The starting design was a nanobody modelled against coatomer subunit zeta from Albugo, lying across a strand and a helical patch of the target. Both chains are numbered sequentially, without an antibody numbering scheme.

Target: MLQCVFVHSERYGALLTRYFDISIPLHARKQLEAVVERWWKRKRQEIDGSDKVMMCNQSYVLIRFLGELRVTLVGTGEYDEFVLHDVMGVLSAFLTTQLKKLTESAFLENYAAVVISLDEIIQCSHWESTELVPSSTRT

Starting nanobody: QVQLQESGGGLVQAGGSLRLSCAASGNISSLELSGWYRQAPGKEREFVAAIFSNGGTRYADSVKGRFTISRDNAKNTVYLQMNSLKPEDTAVYYCASIALGYWGQGTQVTVSS

Predicted complex (target, then binder):
């Protein structure tokens, strides 16, 4: 299951913390957010432009920078690093098209459209994941 | 469960002022990044203002210098002070918890000429 999507900026911190798994209690959400942020602080001085992957307990975490935006996907079960990479590809293409500029300002100005379309993107990925074995090469 | 409730909307003449309030119920660190959006009839919802956890603010160009967003953390409330109102400010105003992706129900603001 795709558990959540985060969007952060260096200047302002969290811009979006969207949980799709509503069963996760608030304290566990805050703990997950803290673990991801701590791991990111250790990794942020590494090679630019590459996706960063980690495991947190039984969750896969994928981080990609898109301009001023740091996008994080967290998944469990069939949502391994390969499925998350496919979801990130779709999400990255959407954000690039919708925002035109990958900036904090563009995110805020397009927030309503982003949140609505994010739900549609996740529903599509969830449908594909529940019906098929996850694969980046699915045709 | 987070619920956002806007208040303070109404009818006002051009050049007048209104103060909108957004009170959040439930367990909310969510007001740390909050904003106001508005939707005029037949138009898409548009950004008005945001306030970040560090107290920084951002405004749409159309409202800069006329509108002020503020937050009272003790009351879990975000405010939008709207001055020098124009007929083009007529819309339903929505409070948003931007970080959590939640919307309020909206409050109508009508500015007559």
């Amino acid at each position: 299951m795709l558990q959540c999507v985060f969007v952060h900026s260096e200047r302002y911190g969290a811009l979006l913390t969207r949980y799709f798994d509503i069963s996760i209690p608030l304290h566990a959400r805050k703990q997950l957010e803290a673990v991801v942020e701590r791991w990111w602080k250790r990794k942020r001085q590494e090679i630019d432009g590459s996706d960063k992957v980690m495991m947190c307990n039984q969750s896969y975490v994928l981080i990609r920078f898109l301009g001023e935006l740091r996008v994080t996907l967290v998944g469990t079960g069939e949502y391994d690093e390969f499925v998350l990479h496919d979801v990130m590809g779709v999400l990255s293409a959407f954000l690039t098209t919708q925002l035109k500029k990958l900036t904090e300002s563009a995110f805020l100005e397009n927030y309503a459209a982003v949140v609505i379309s994010l739900d549609e993107i996740i529903q599509c990925s969830h449908w594909e994941s529940t019906e098929l074995v996850p694969s980046s090469t699915r045709t | 469960q987070v619920q956002l409730q806007e208040s303070g909307g109404g009818l006002v003449q051009a050049g007048g002022s209104l103060r909108l309030s957004c009170a959040a119920s439930g367990n909310i660190s969510s007001l740390e990044l909050s904003g106001w959006y508005r939707q005029a009839p037949g138009k898409e919802r548009e950004f008005v203002a945001a306030i970040f956890s560090n107290g920084g603010t951002r405004y749409a160009d159309s409202v800069k210098g006329r509108f002020t967003i503020s937050r009272d953390n003790a009351k879990n409330t975000v405010y939008l002070q709207m001055n020098s109102l124009k007929p083009e400010d007529t819309a339903v105003y929505y409070c948003a918890s931007i970080a959590l992706g939640y919307w309020g129900q909206g409050t109508q603001v009508t500015v007559s000429s």

All structures and outcomes here came from structure prediction, and none was tested experimentally.

The binder's Tyr37, Phe47, Ala50, Phe52, Ile98 and Trp103 gathered around the target's Leu108 and Tyr111. Along the target strand, binder Leu33 rested on Leu15, and Ala99 paired its backbone with Thr17. Binder Arg58 reached the target's Ser105 and Glu109, while Ser29 hydrogen-bonded to target Lys30. Each variant was compared with its parent, the best design up to that point.

Against the target, the A50V, S97T, A99G variant was predicted to perform worse than the parent. Binder Ala50 had touched target Leu108, and Ala99 had bonded to the backbone of target Thr17. The variant had no reliable pose, so the decline could not be traced to particular contacts, and it was dropped.

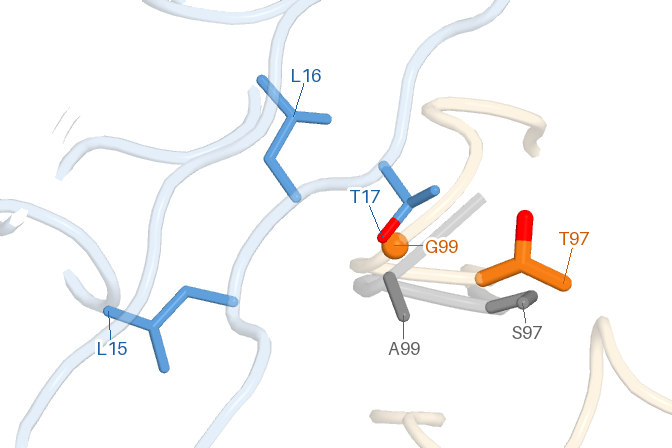
A99G and S97T near target Leu15, Leu16 and Thr17, with old side chains in gray, new ones in orange and target residues in blue. The close-ups each come from a single predicted structure, whose polar contacts are dashed; the discussion ignores those that don't recur across predictions.

With S97W in CDR3, the binder was predicted to bind far more tightly. Serine had only grazed target Tyr111, and tryptophan made no lasting target contact, so the effect was probably indirect. Binder Phe52 and Ala99 gained contact with target Leu15, and Asn54 bonded to the backbone of target Arg11, although Trp103 left target Ala112. This variant became the parent.

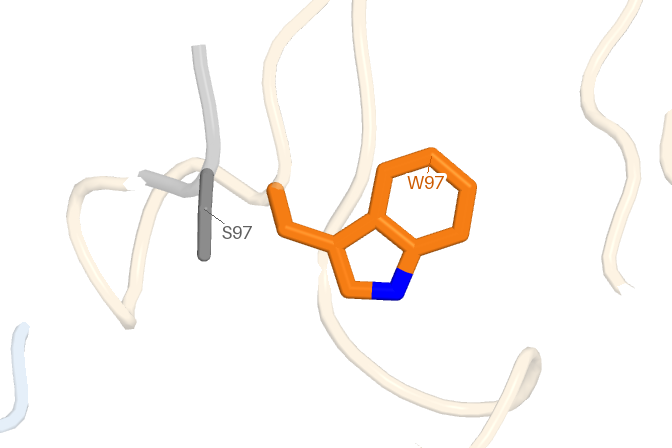
S97W, with no target residue close enough to be drawn.

The CDR3 mutations I98L, A99T and L100Y brought a predicted improvement in binding. Leu98 held on to target Tyr111 but gave up Leu108, which binder Leu33 now reached. Thr99 preserved the backbone pairing with target Thr17. Where leucine had hardly reached the target, Tyr100 lay against Thr17 and hydrogen-bonded to Lys30 and Glu33. A ring tipped with a hydroxyl plausibly suited that polar edge, though its contribution was not isolated. All three were carried forward.

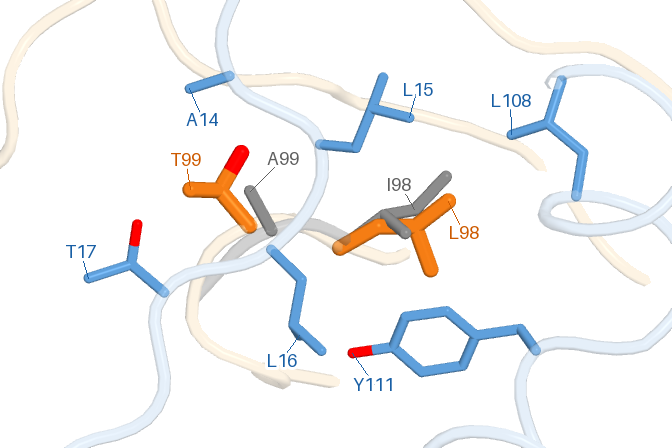
A99T and I98L beside target Leu15, Leu16, Thr17, Leu108 and Tyr111.

The computed affinity conferred by S53T, L98I and Y100G trailed that of the parent. In CDR2, Thr53 lost serine's hydrogen bond to the backbone of target Tyr12. Gly100, having no side chain, gave up the bonds to target Lys30 and Glu33. Ile98 regained target Leu108, which apparently did not compensate, and the parent stayed.

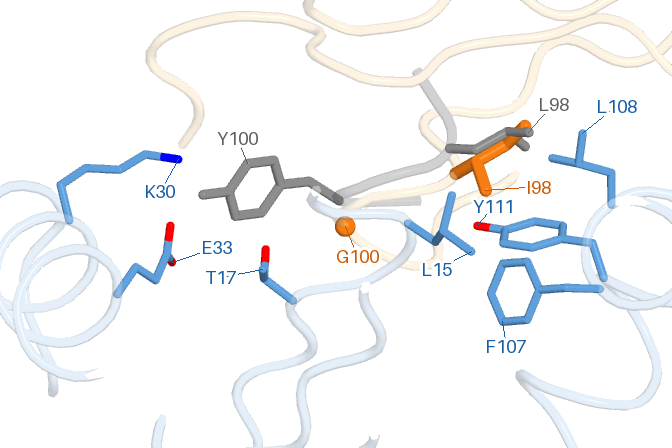
L98I and Y100G with target Thr17, Lys30, Glu33, Leu108 and Tyr111.

The N27M, L98E, Y100M variant performed far worse than the parent in the model. Met27 in CDR1 found target Arg29, but the pose shifted. Glu98 left target Tyr111 for Leu16, Met100 made none of tyrosine's hydrogen bonds, and binder Thr99 lost its pairing with target Thr17. A charge at position 98 may have been ill suited to these nonpolar surroundings. The mutations were discarded.

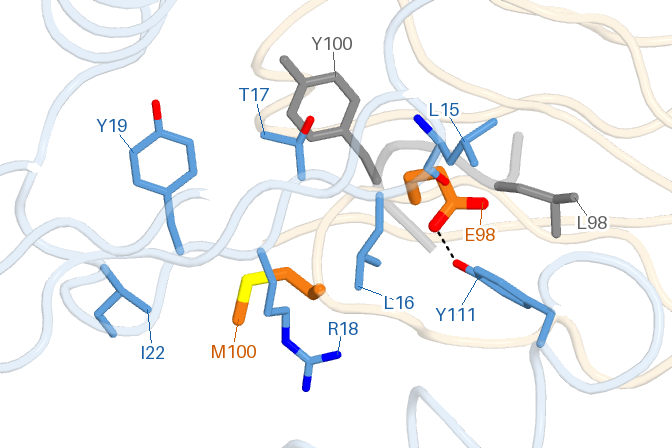
L98E and Y100M near target Leu16, Thr17, Arg18 and Tyr111.

With R58E in CDR2, the binder was expected to bind more loosely. In the parent, arginine formed a salt bridge with target Glu104 and a hydrogen bond with Ser105, despite lying near the positive Arg11. Glutamate retained only the contact with target Leu108. The lost polar bonds seemed to outweigh any relief from repulsion, and arginine was kept.

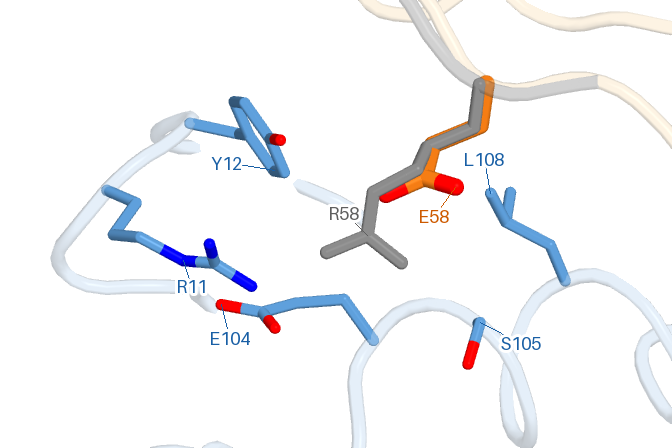
R58E among target Arg11, Tyr12, Glu104, Ser105 and Leu108.

Combining L33N, R58K and L98I led to a steep decline in predicted binding. In CDR1, Asn33 traded leucine's contacts with target Leu15 and Leu108 for hydrogen bonds to the backbone of Tyr12 and Ala14. Lys58 kept the charge and the bond to target Ser105, but not the salt bridge. Ile98 again added target Leu108. The new polar bonds probably did not repay the lost hydrophobic cover, and the parent stood.

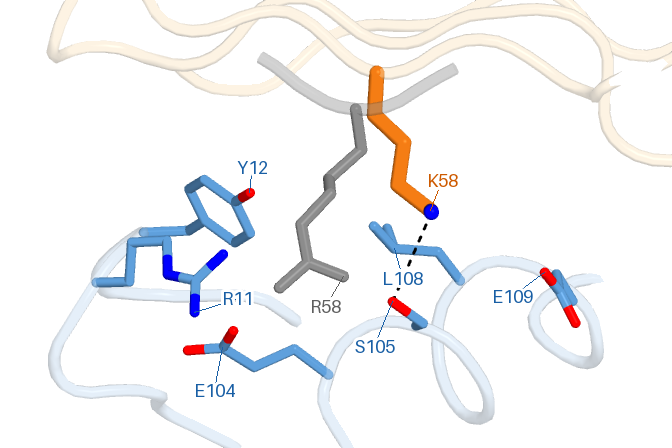
R58K with target Arg11, Glu104, Ser105, Leu108 and Glu109.

The modelled affinity with L98T and T99I fell far below the parent's. Thr98 stayed on target Tyr111 and added a bond to the backbone of Leu15. Ile99 touched target Thr17 but lost the backbone pairing with it, along with the contacts to Leu15 and Leu16. The pose moved, suggesting that this part of CDR3 helped set the binder's position. Neither mutation was kept.

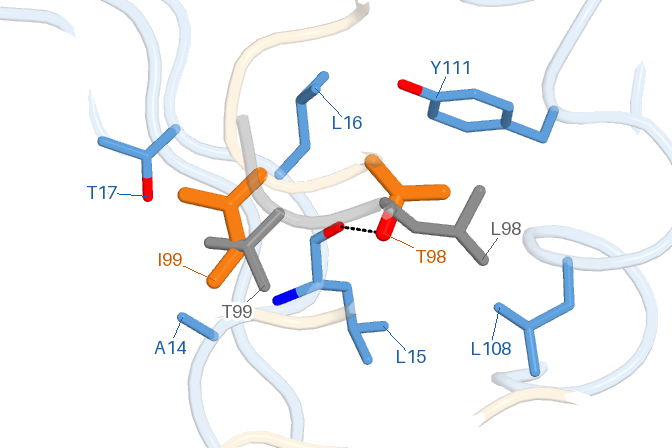
L98T and T99I beside target Leu15, Leu16, Thr17 and Tyr111.

Against the target, the L33F variant was predicted to do far worse than the parent. Phenylalanine touched the same target residues as leucine, Leu15 and Leu108. However, binder Ala50 came off target Leu108, Phe47 came off Glu109, and Arg58 lost its salt bridge. The larger, rigid ring may have disturbed the fit of its neighbours, despite a few contacts gained elsewhere. Leucine remained.

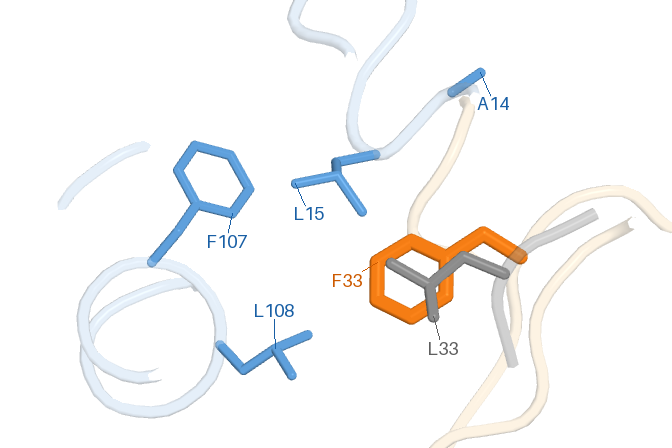
L33F with target Ala14, Leu15, Phe107 and Leu108.

With R58E, T99A and Y100L, the binder was computed to bind far more loosely. Glu58 bonded to target Tyr12 instead of Glu104 and Ser105. Ala99 kept the backbone pairing but exchanged target Leu15 and Leu16 for Ala14, and Leu100 could not supply tyrosine's hydrogen bonds. The losses could not be apportioned among the mutations, and the variant was set aside.

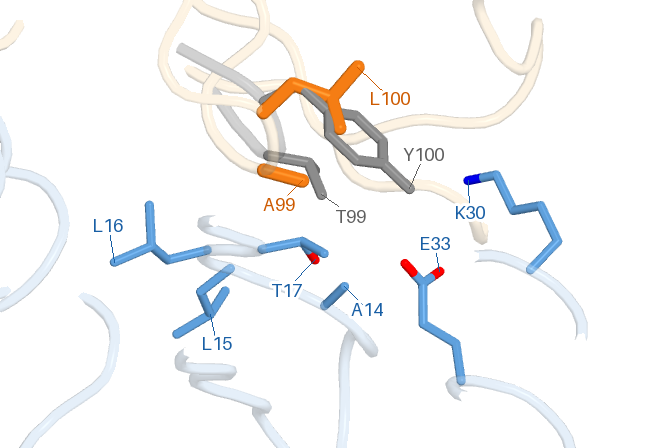
T99A and Y100L near target Ala14, Leu15, Thr17, Lys30 and Glu33.

The CDR2 mutation F52R produced a large predicted decline. Phenylalanine had spanned target Tyr12 and Leu15. Arginine stayed against Tyr12 and bonded to its backbone, but lost Leu15, while binder Ser53 and Asn54 lost their bonds to the target backbone. The ring probably both covered nonpolar surface and positioned the loop, and it was retained.

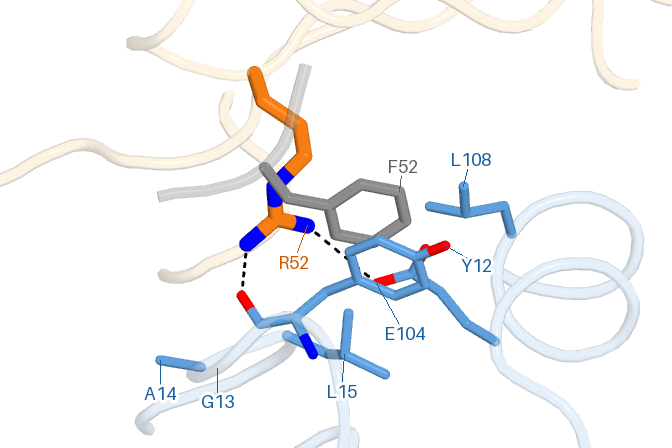
F52R with target Tyr12, Leu15, Glu104 and Leu108.

The affinity expected from E32D, L33F and R58E trailed that of the parent. Binder position 32 had no stable target contact with either side chain, and Phe33 touched the same leucines as before. Glu58 now formed a salt bridge with target Arg11 and bonded to Tyr12, but CDR3 lost contact with target Leu16 and Glu33. The decline was milder than with L33F alone, for reasons the contacts left unclear. The parent was unchanged.

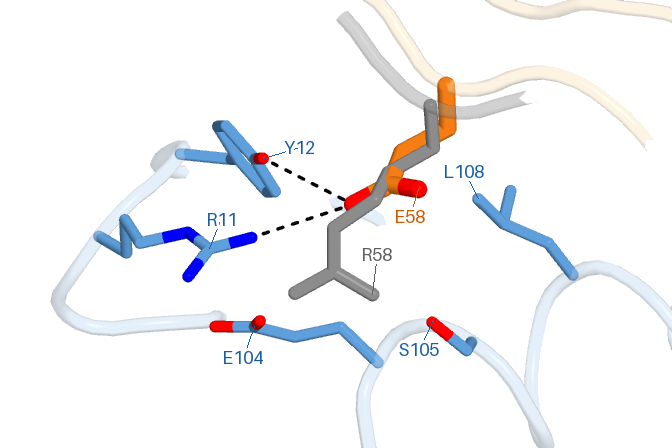
R58E beside target Arg11, Tyr12, Glu104, Ser105 and Leu108.

The L33N, S53L, R58T variant performed worse than the parent in the prediction. Asn33 again swapped hydrophobic contacts for a bond to the target backbone, at Ala14. Leu53 had no hydroxyl to bond to target Tyr12, and Thr58, probably too short, only brushed Tyr12 and Leu108. None was carried forward.

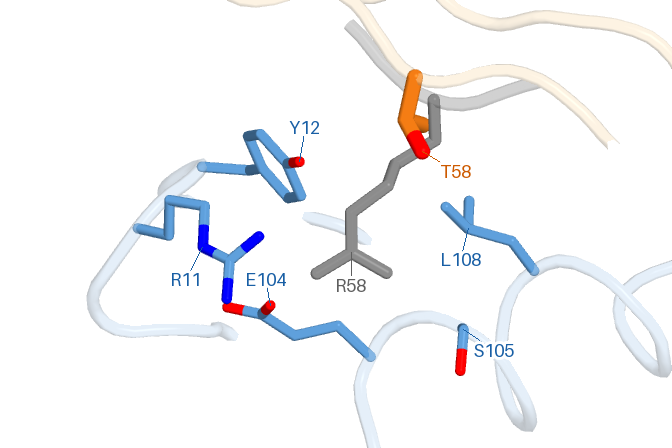
R58T with target Arg11, Tyr12, Glu104, Ser105 and Leu108.

With S34M in CDR1 and W97N in CDR3, the binder was predicted to bind more tightly. Position 34 had no persistent target contact before or after, Asn97 only skimmed target Tyr111, and binder Tyr100 lost its bond to target Glu33. The contacts did not explain the gain, which may have arisen within the nanobody. Tryptophan was evidently not essential at 97, and this variant became the parent.

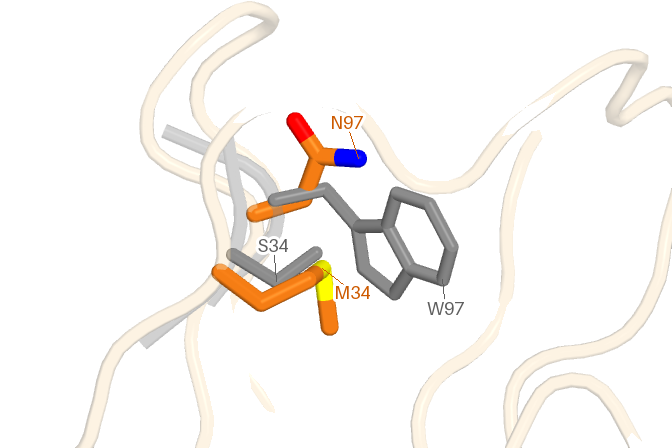
W97N and S34M, with no target residue near enough to be drawn.

Introducing F52V, N97A and Y100S gave a sharp decline in modelled binding. Val52 reached target Tyr12 but not Leu15, and binder Ser53 and Asn54 lost their bonds to the target backbone, as with F52R. Ala97, like asparagine, scarcely met the target. Ser100 lost the bond to target Lys30, suggesting that a hydroxyl needed tyrosine's reach. The variant was dropped.

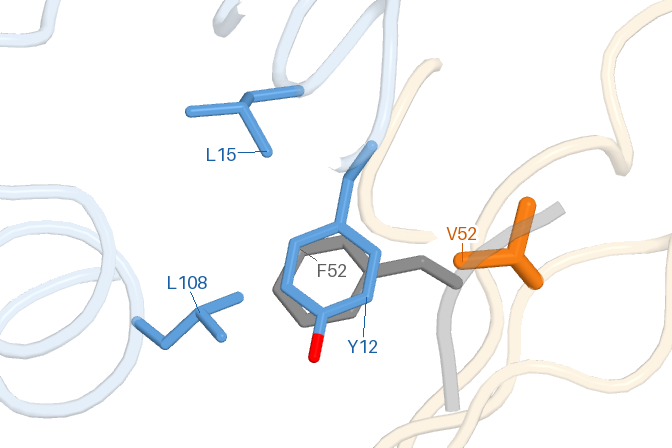
F52V with target Tyr12, Leu15 and Leu108.

The predicted affinity conferred by L33N, N54D and R58E lay far below the parent's. Asn33 again left the two target leucines, and Asp54, lacking an amide donor, lost the bond to the backbone of target Arg11. In this parent, Arg58 contacted target Tyr12 and Leu108 without bridging to Glu104. Glu58 kept those contacts and added a salt bridge to Arg11, so the other mutations were the likelier cause. The parent was kept.

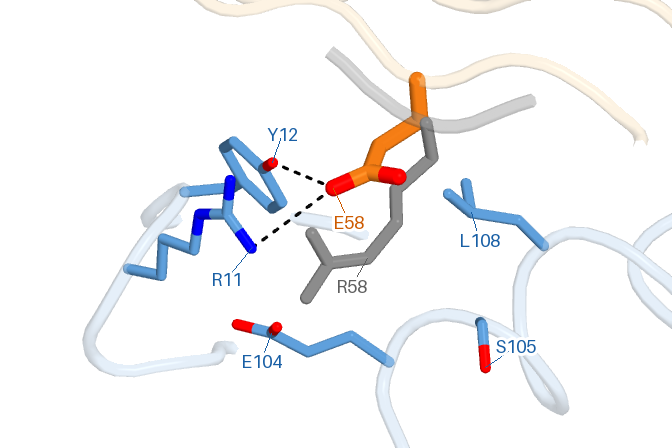
R58E among target Arg11, Tyr12, Glu104, Ser105 and Leu108.

The best design overall carried S34M, S97N, I98L, A99T and L100Y relative to the start. It was predicted to bind far better, with a confidently modelled interface.

Final nanobody: QVQLQESGGGLVQAGGSLRLSCAASGNISSLELMGWYRQAPGKEREFVAAIFSNGGTRYADSVKGRFTISRDNAKNTVYLQMNSLKPEDTAVYYCANLTYGYWGQGTQVTVSS

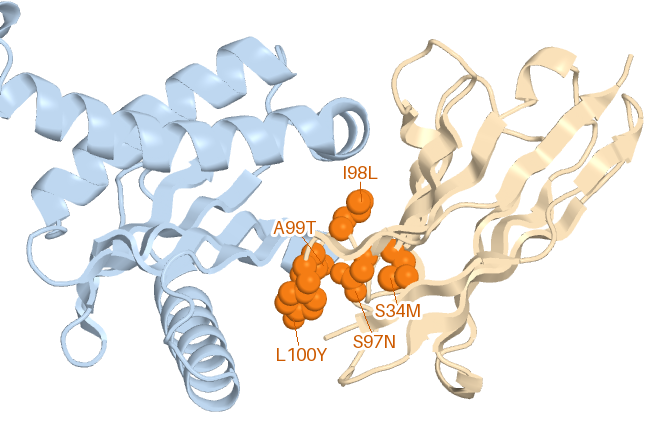
The final complex, with the target in pale blue, the binder in pale orange and the mutated side chains as orange spheres.

The predictions favored a binder that covered the target's Leu15, Leu108 and Tyr111 with well-fitted nonpolar side chains: leucine at 33, phenylalanine at 52 and leucine at 98, supported by Tyr37, Phe47, Ala50 and Trp103. Around this core they favored Thr99 pairing its backbone with target Thr17, Tyr100 reaching target Lys30, and Ser53 and Asn54 bonding to the backbone of target Tyr12 and Arg11. Arginine was preferred at 58, although its partners varied. Positions 34 and 97 were worth varying despite having little direct contact.

The clearest things to avoid, each tested alone, were phenylalanine at 33, arginine at 52 and glutamate at 58. Combined mutations also argued, less directly, against asparagine at 33, polar residues at 98 and replacing Tyr100. New hydrogen bonds or salt bridges did not rescue predicted binding when hydrophobic cover or backbone pairing was lost.